# Nanobody design against galactitol-specific phosphotransferase enzyme IIB

The target was the galactitol-specific phosphotransferase enzyme IIB component.

Target sequence: MKKVIVACGSGVATSQTVASKVSRLLNERNQSHIKVEVIDLKSLDSHIKDSAAYIAITKVDKQYPIPVINGIAFLTGMGMEQELQKVIDACK

Starting nanobody, numbered sequentially along the chain: QVQLVESGGGLVQPGGSLRLSCAASGFTLSNYVMTWVRQAPGKGPEWIATILDDGEIAYADSTKGRFTISRDNAKNTLYLQMTSLKPEDTALYYCARVDKDSTSRYGFEYRGPGTQVTVSS

Computed backbone of the complex, before any changes:
């Protein structure tokens, strides 16, 4: 069981939208063992060591020890397949 | 009726600046995720910048530091300020409204016809 996190500064609805879309896409690719969790951006650092990847919707101000995925791609559909593959690869 | 109309494009020399405008009608722009996209001849569309409904902003790496997205809620208008323009920035630029409830592979339902930016000596 692998966990991937989505965090956004103040846009809970946007984070839930991204998380729902990523979860659906993962299920379509037979990757439903990957769990997508929405968290508050203020809690991000406490979740990092338990997470395989971070799907960022807002500006990333520092380096993280896990892959950082472009969450905007899941909103726009532009580059979505590439970013989804990065999520899958991080959870291998 | 939802409409987006871009303006402010044109011919500019390398190193120059342009400010693109996207006038929105039929909806309140600040209630939606708004994005700028460009398409160069013979290439697929390229994401440039997004402003979320709460005002949070994201930029593509290719234009980060040179382009600034903003909005004026009183005028219901989205902007893209472009500086340090390069020939590689030559493209049709358009704005789009992203519908967060969409299940489509492309997450935006409405776009404008675009404004041409040509960077050439």

All structures and binding changes described here were predicted computationally, not measured.

1. The first variant combined K100E and R105A in the binder's CDR3 loop, where Lys100 rested on target Thr17 and Arg105 grazed target Thr76 and Gly77. With these mutations, the binder likely ranked below the starting design, which was retained. Glu100 still lay against Thr17, and binder Asp99, Thr103 and Phe108 gained contacts, so the contacts did not explain the drop.

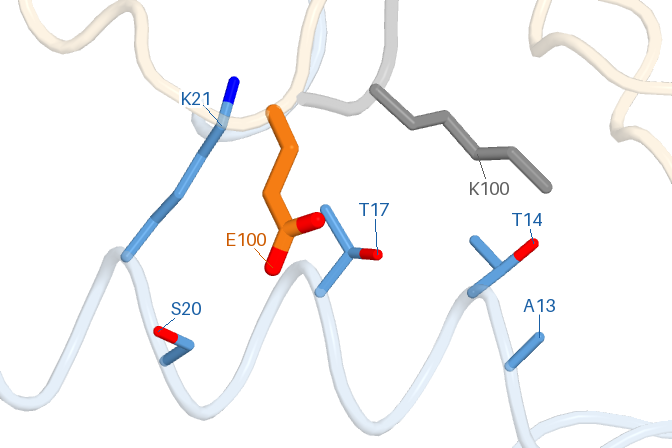
K100E near target Thr17 and Lys21, with the old side chain gray, the new one orange and target residues blue. Each close-up shows one of several predicted models, with close polar atoms joined by dashes; the text counts only contacts that most of the models share.

2. E56Q and A58S in CDR2, with K100L, changed residues that lay against target Thr58, Ile72 and Thr17, respectively. The prediction flagged little change in affinity, and the starting design stayed. Each replacement kept the same partner, suggesting that this packing did not require the original side chains.

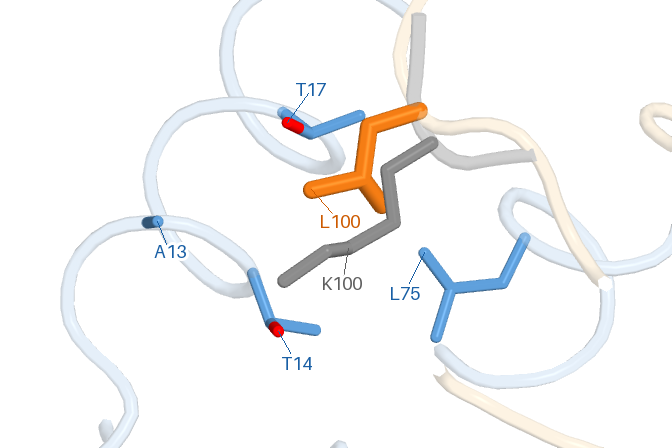
K100L near target Thr14, Thr17 and Leu75.

3. Next came I57T, V98I and G107P. Binder Ile57 brushed target Lys59, Val98 sat on target Leu75, and Gly107 shared a backbone hydrogen bond with target Thr76. Adding the mutations was expected to leave binding about the same, and none was kept. Proline, which has no amide hydrogen, traded that bond for packing, while positions 57 and 98 loosened. A new salt bridge from binder Arg105 to target Glu81 may have compensated.

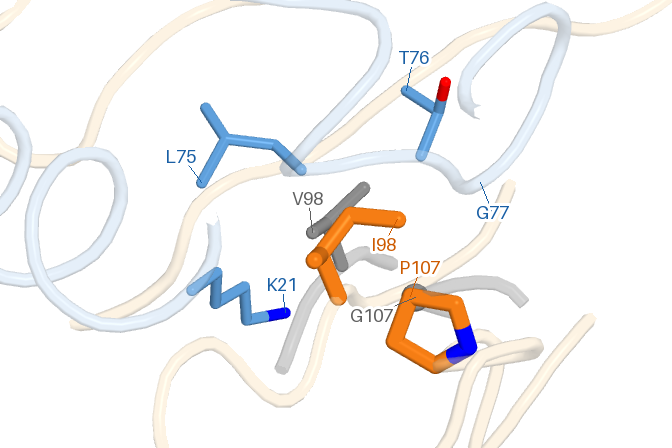
G107P and V98I near target Leu75 and Thr76.

4. D54S, I57N and R105A replaced an aspartate hydrogen-bonded to the backbone of target Gly11 and two residues at the fringe of the interface. Predicted binding improved, making this the best design so far. Ser54 settled against target Ser10, Asn57 formed a backbone-to-backbone hydrogen bond with target Lys59, and binder Phe108 reached target Thr76. CDR2 may have seated better, although no single mutation could be credited.

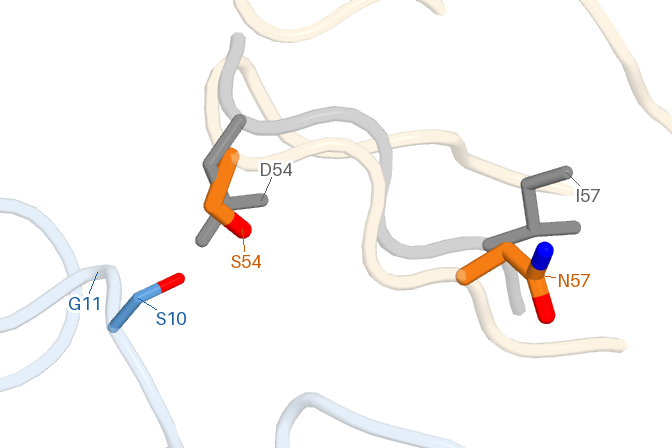
D54S and I57N with target Ser10 and Gly11.

5. K100Y and F108Q altered a lysine skimming target Thr17 and a phenylalanine lying on target Thr76 and Met78. Relative to the best design so far, they made a far poorer predicted binder and were dropped. Tyr100 hydrogen-bonded to target Thr14 and met Thr17 and Leu75, but Gln108 held no lasting contact. Losing the aromatic cover over the methionine probably outweighed those gains.

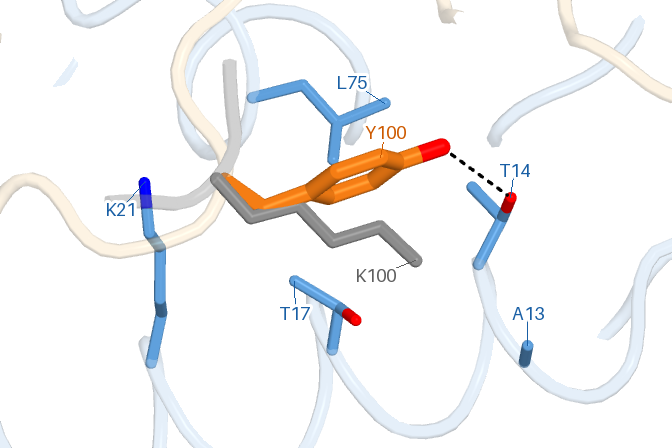
K100Y near target Thr14, Thr17 and Leu75.

6. D101R changed a CDR3 residue with no stable partner, and G107A the glycine bonded to the backbone of target Thr76. With both, the binder likely ranked above the best design so far, and it took over. Ala107 kept the bond and added packing against Thr76, plausibly through its methyl group, while Arg101 stayed unengaged. New hydrogen bonds from binder Glu56 to the target Ser10 backbone and from Lys100 to target Thr14 may also have helped.

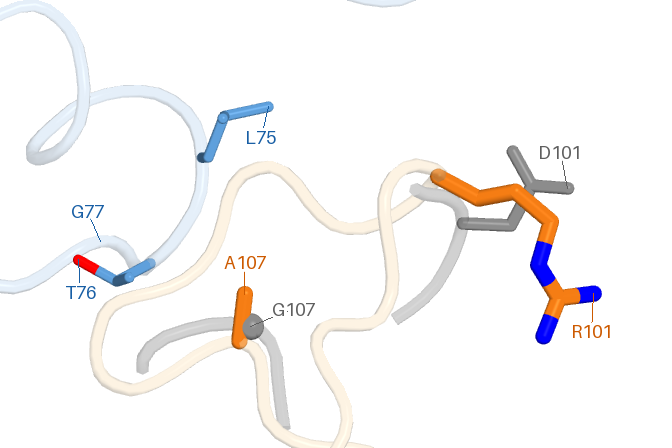
G107A and D101R with target Leu75, Thr76 and Gly77.

7. S54D and Y106N replaced the serine on target Ser10 and a CDR3 tyrosine that covered target Met78 and paired its backbone with that of target Thr76. The variant was flagged for a possible affinity loss and set aside. Asn106 only grazed those partners. Asp54 regained its bond to target Gly11, while binder Glu56 lost its bonds to target Gly9 and Gly11, perhaps because the carboxylates competed for one loop.

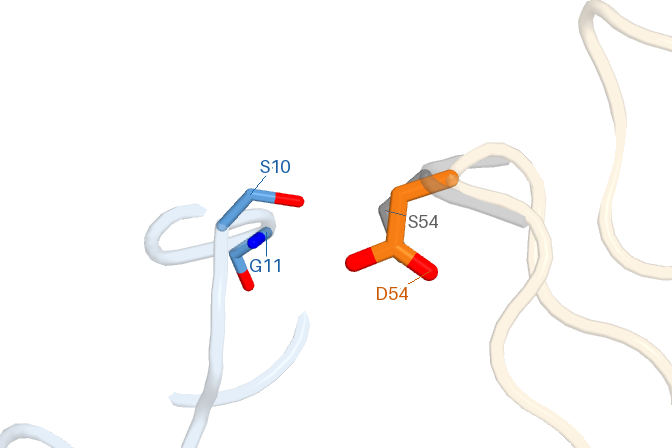
S54D near target Ser10 and Gly11.

8. K100E, S104G and E109D all fell in CDR3. Lys100 hydrogen-bonded to target Thr14 and, through its backbone, to target Lys21; Ser104 brushed target Thr76 and Gly77, and Glu109 had no regular partner. Adding the mutations was predicted to tighten binding, and they were carried forward. Glu100 kept only the Lys21 bond, and framework Trp47 gained packing on target Asn70. An acid may suit the neighborhood of Lys21, but K100E had also been in the poorer first variant, so any benefit depended on context or came from its companions.

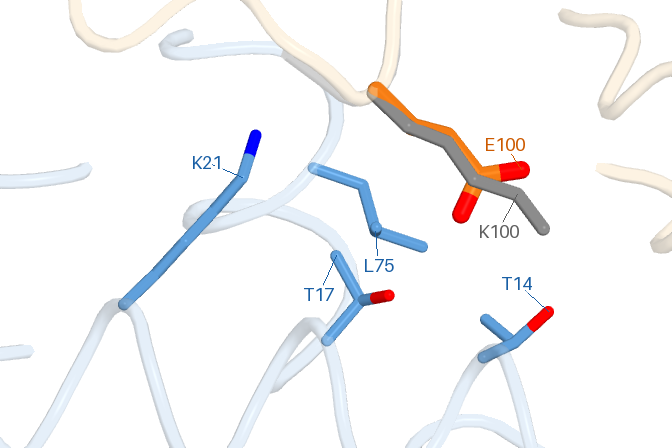
K100E near target Thr14, Thr17 and Lys21.

9. S54R and E100R put arginines where Ser54 skimmed target Ser10 and Gly11 and Glu100 bonded to target Lys21. The modelled binder fell far below the best design so far and was discarded. Arg54 gained nothing and Arg100 lost contact, while binder Glu56 and Asn57 lost their bonds to target Gly11 and Lys59. Bulk beside the target loop and positive charge near Lys21 were both plausible causes.

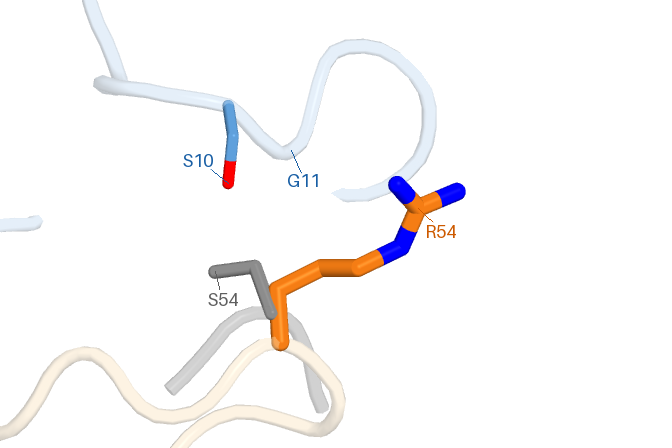
S54R near target Ser10 and Gly11.

10. S54D, E56Q and G104S changed two lightly engaged residues and Glu56, which hydrogen-bonded to the backbone of target Gly9, Ser10 and Gly11. Relative to the best design so far, this was a poorer predicted binder, and it was not kept. Asp54 bonded to Ser10, but Gln56 retained only packing on target Thr58. The loop's backbone amides probably favored a carboxylate here. E56Q had been tolerated in variant 2, before those bonds had formed.

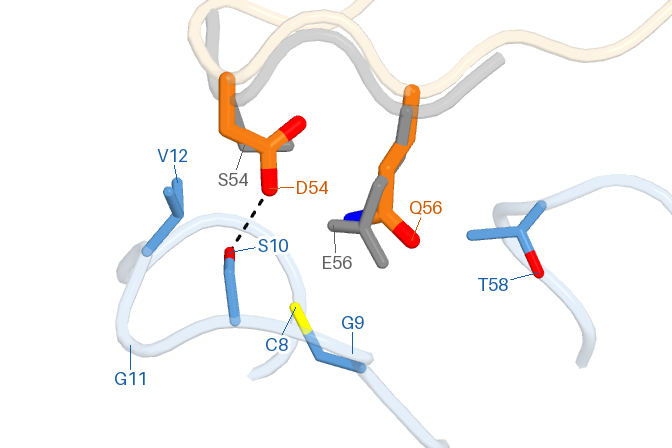
E56Q and S54D near target Gly9, Ser10, Gly11 and Thr58.

11. L52Q, V98I and Y106R followed. In CDR2, Leu52 lay against target Thr14 and Ile57, while Val98 met target Leu75 and Tyr106 held target Thr76 and Met78. With these mutations, the binder likely ranked far below the best design so far, which stood. Gln52 bonded to the target Ile57 backbone and Ile98 stayed packed, but Arg106 disengaged and binder Ala107 lost its Thr76 bond. A loosened CDR3 may have cost more than the new contacts returned.

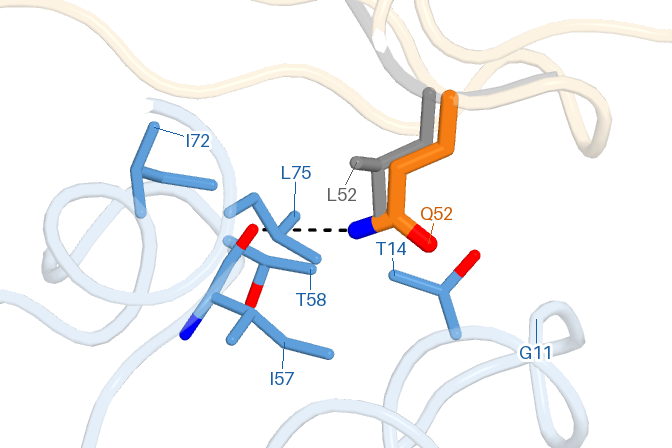
L52Q near target Thr14, Ile57 and Ile72.

12. E56A, Y106N and A107P replaced the glutamate holding the target's Gly9 to Gly11 loop and both residues bonded to the target Thr76 backbone. The prediction flagged a large affinity loss, and the variant was dropped. Ala56 merely brushed target Thr58, Asn106 had no stable contact, and Pro107 packed without a hydrogen bond. Weakening both CDR2 and CDR3 probably explained the size of the loss.

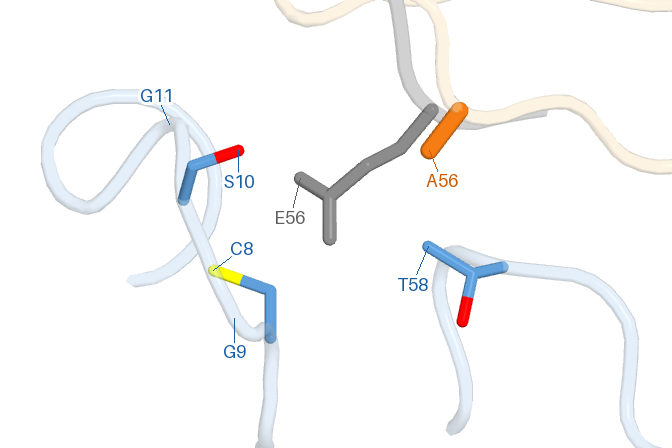
E56A near target Gly9, Ser10, Gly11 and Thr58.

13. V33K in CDR1 came with D99W and E100F. Val33 lightly touched target Thr14 and Leu75, Asp99 grazed target Lys21, and Glu100 bonded to that lysine. Adding the mutations was expected to make binding far weaker, and none was kept. The binder could not be placed reliably, so no new contacts could be read. A charge beside Leu75 and two bulky rings replacing acids were possible liabilities.

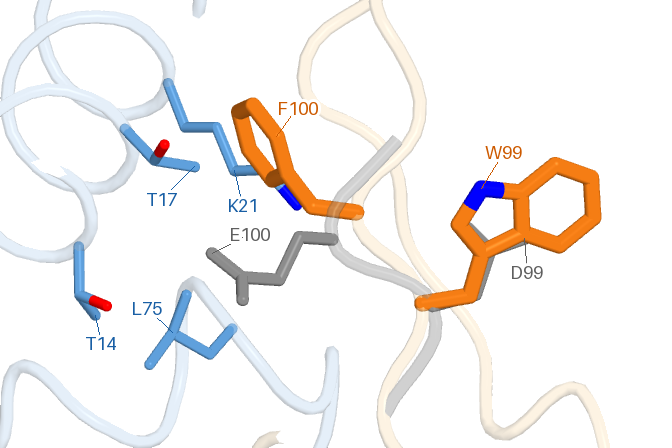
E100F and D99W laid onto the earlier design's pose, near target Thr17 and Lys21.

14. E56D, E100L and A105R shortened the glutamate on the target's Gly9 to Gly11 loop, replaced the one at target Lys21, and enlarged an alanine skimming target Thr76 and Gly77. Predicted binding worsened sharply, and the variant was discarded. No trustworthy binding arrangement emerged. Aspartate may have been too short to reach the loop, but there were no contacts to support that reading.

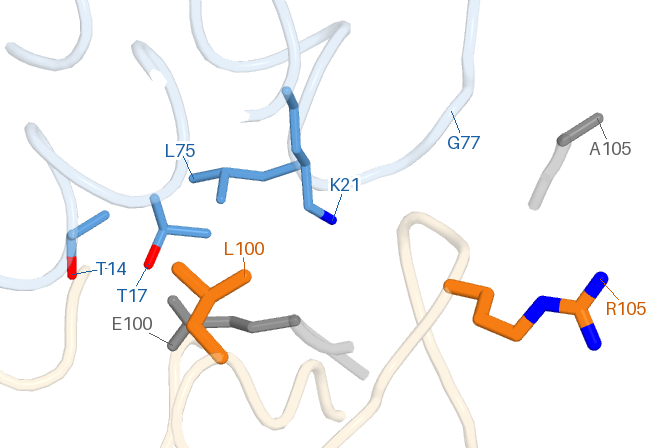
E100L and A105R laid onto the earlier design's pose, with target Thr17, Lys21 and Gly77.

15. L52T and Y106W changed the leucine against target Thr14 and Ile57 and the tyrosine at target Thr76 and Met78. Relative to the best design so far, they made a far poorer predicted binder and were dropped. Thr52 only grazed Thr14, Trp106 kept Met78 without the backbone bond, and binder Ala58 left target Thr58. Threonine may have underfilled its site while the larger ring displaced the CDR3 backbone.

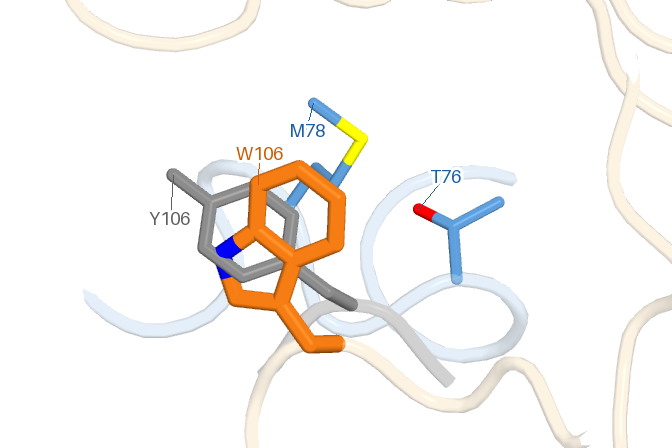
Y106W near target Thr76 and Met78.

16. L52F, S102W and A105T altered that same leucine, a serine whose backbone bonded to target Lys21, and the alanine near target Thr76 and Gly77. With them, the binder likely ranked far below the best design so far, which was retained. Phe52 additionally reached target Ile72 and Leu75, but Trp102 and Thr105 were disengaged. Binder Glu56 and Tyr106 lost their bonds to target Gly11 and Thr76, suggesting that the added bulk shifted the fit.

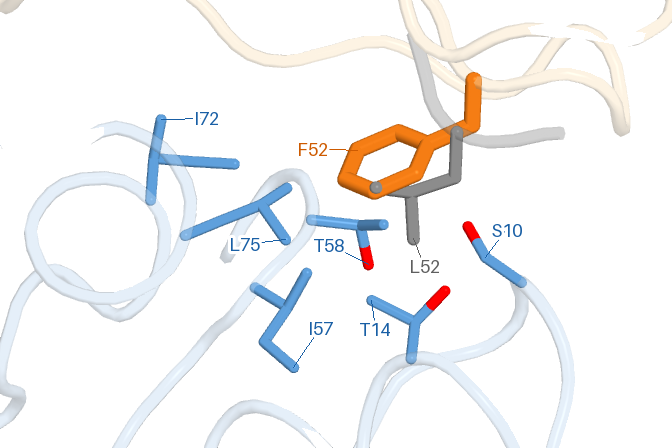
L52F near target Thr14, Ile57, Ile72 and Leu75.

17. S54Q, E56M and Y106V replaced two residues facing the target's Gly9 to Gly11 loop and the tyrosine over target Met78. They were flagged for a large predicted affinity loss and set aside. Gln54 and Met56 lay against the loop without hydrogen-bonding to it, Val106 lost contact, and binder Asn57 released target Lys59. Packing on this loop seemed a poor substitute for polar bonds, though the tyrosine's loss could also have been responsible.

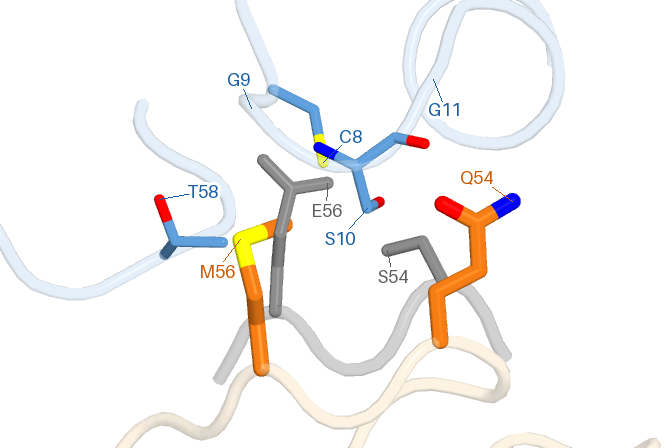
E56M and S54Q near target Gly9, Ser10 and Thr58.

18. E100F, T103D and Y106A changed CDR3 residues that contacted target Lys21, Arg24, and Thr76 with Met78, respectively. Adding them was predicted to weaken binding greatly, and they were not kept. The binder's position was too uncertain to assign contacts. Removing the tyrosine ring was one plausible cause, inseparable here from the other mutations.

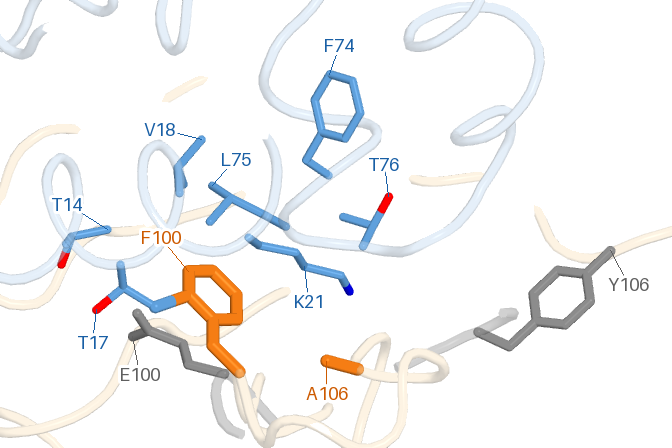
E100F and Y106A laid onto the earlier design's pose, with target Lys21, Leu75 and Thr76.

The best design overall was variant 8, carrying D54S, I57N, K100E, D101R, S104G, R105A, G107A and E109D. It was predicted to bind far better than the starting design, and its interface was modelled with confidence.

Final sequence: QVQLVESGGGLVQPGGSLRLSCAASGFTLSNYVMTWVRQAPGKGPEWIATILDSGENAYADSTKGRFTISRDNAKNTLYLQMTSLKPEDTALYYCARVDERSTGAYAFDYRGPGTQVTVSS

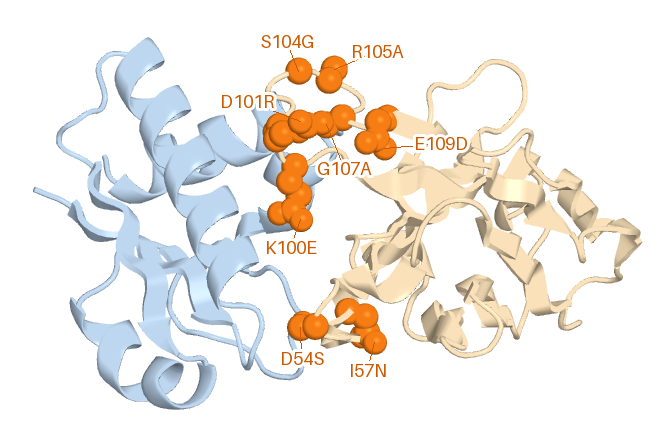
The final complex, with the target pale blue, the binder pale orange and side chains that differ from the start as orange spheres.

The predictions favored a binder that combined hydrophobic cover with hydrogen bonds to the target's backbone. Binder Val37, Trp47, Tyr106 and Phe108 surrounded target Met78; Trp47, Thr50 and Ala58 covered target Ile72; and Val98 met target Leu75. In CDR3, the preferred arrangement had tyrosine at 106 and alanine at 107, both backbone-bonded to target Thr76, followed by phenylalanine at 108. Every variant replacing Tyr106 fared worse, although each carried other mutations too.

In CDR2, the predictions favored a medium-sized hydrophobic leucine at 52, a small neutral serine at 54, and glutamate at 56 to reach the target's Gly9 to Gly11 backbone. Binder Asp53 bonded to target Thr14, and the Asn57 backbone paired with target Lys59. The predictions argued against an acid or a long side chain at 54, and against arginine or large aromatics at binder positions 99, 100 and 102, near target Lys21, in the combinations tried. Extra packing generally did not rescue variants that gave up established backbone bonds.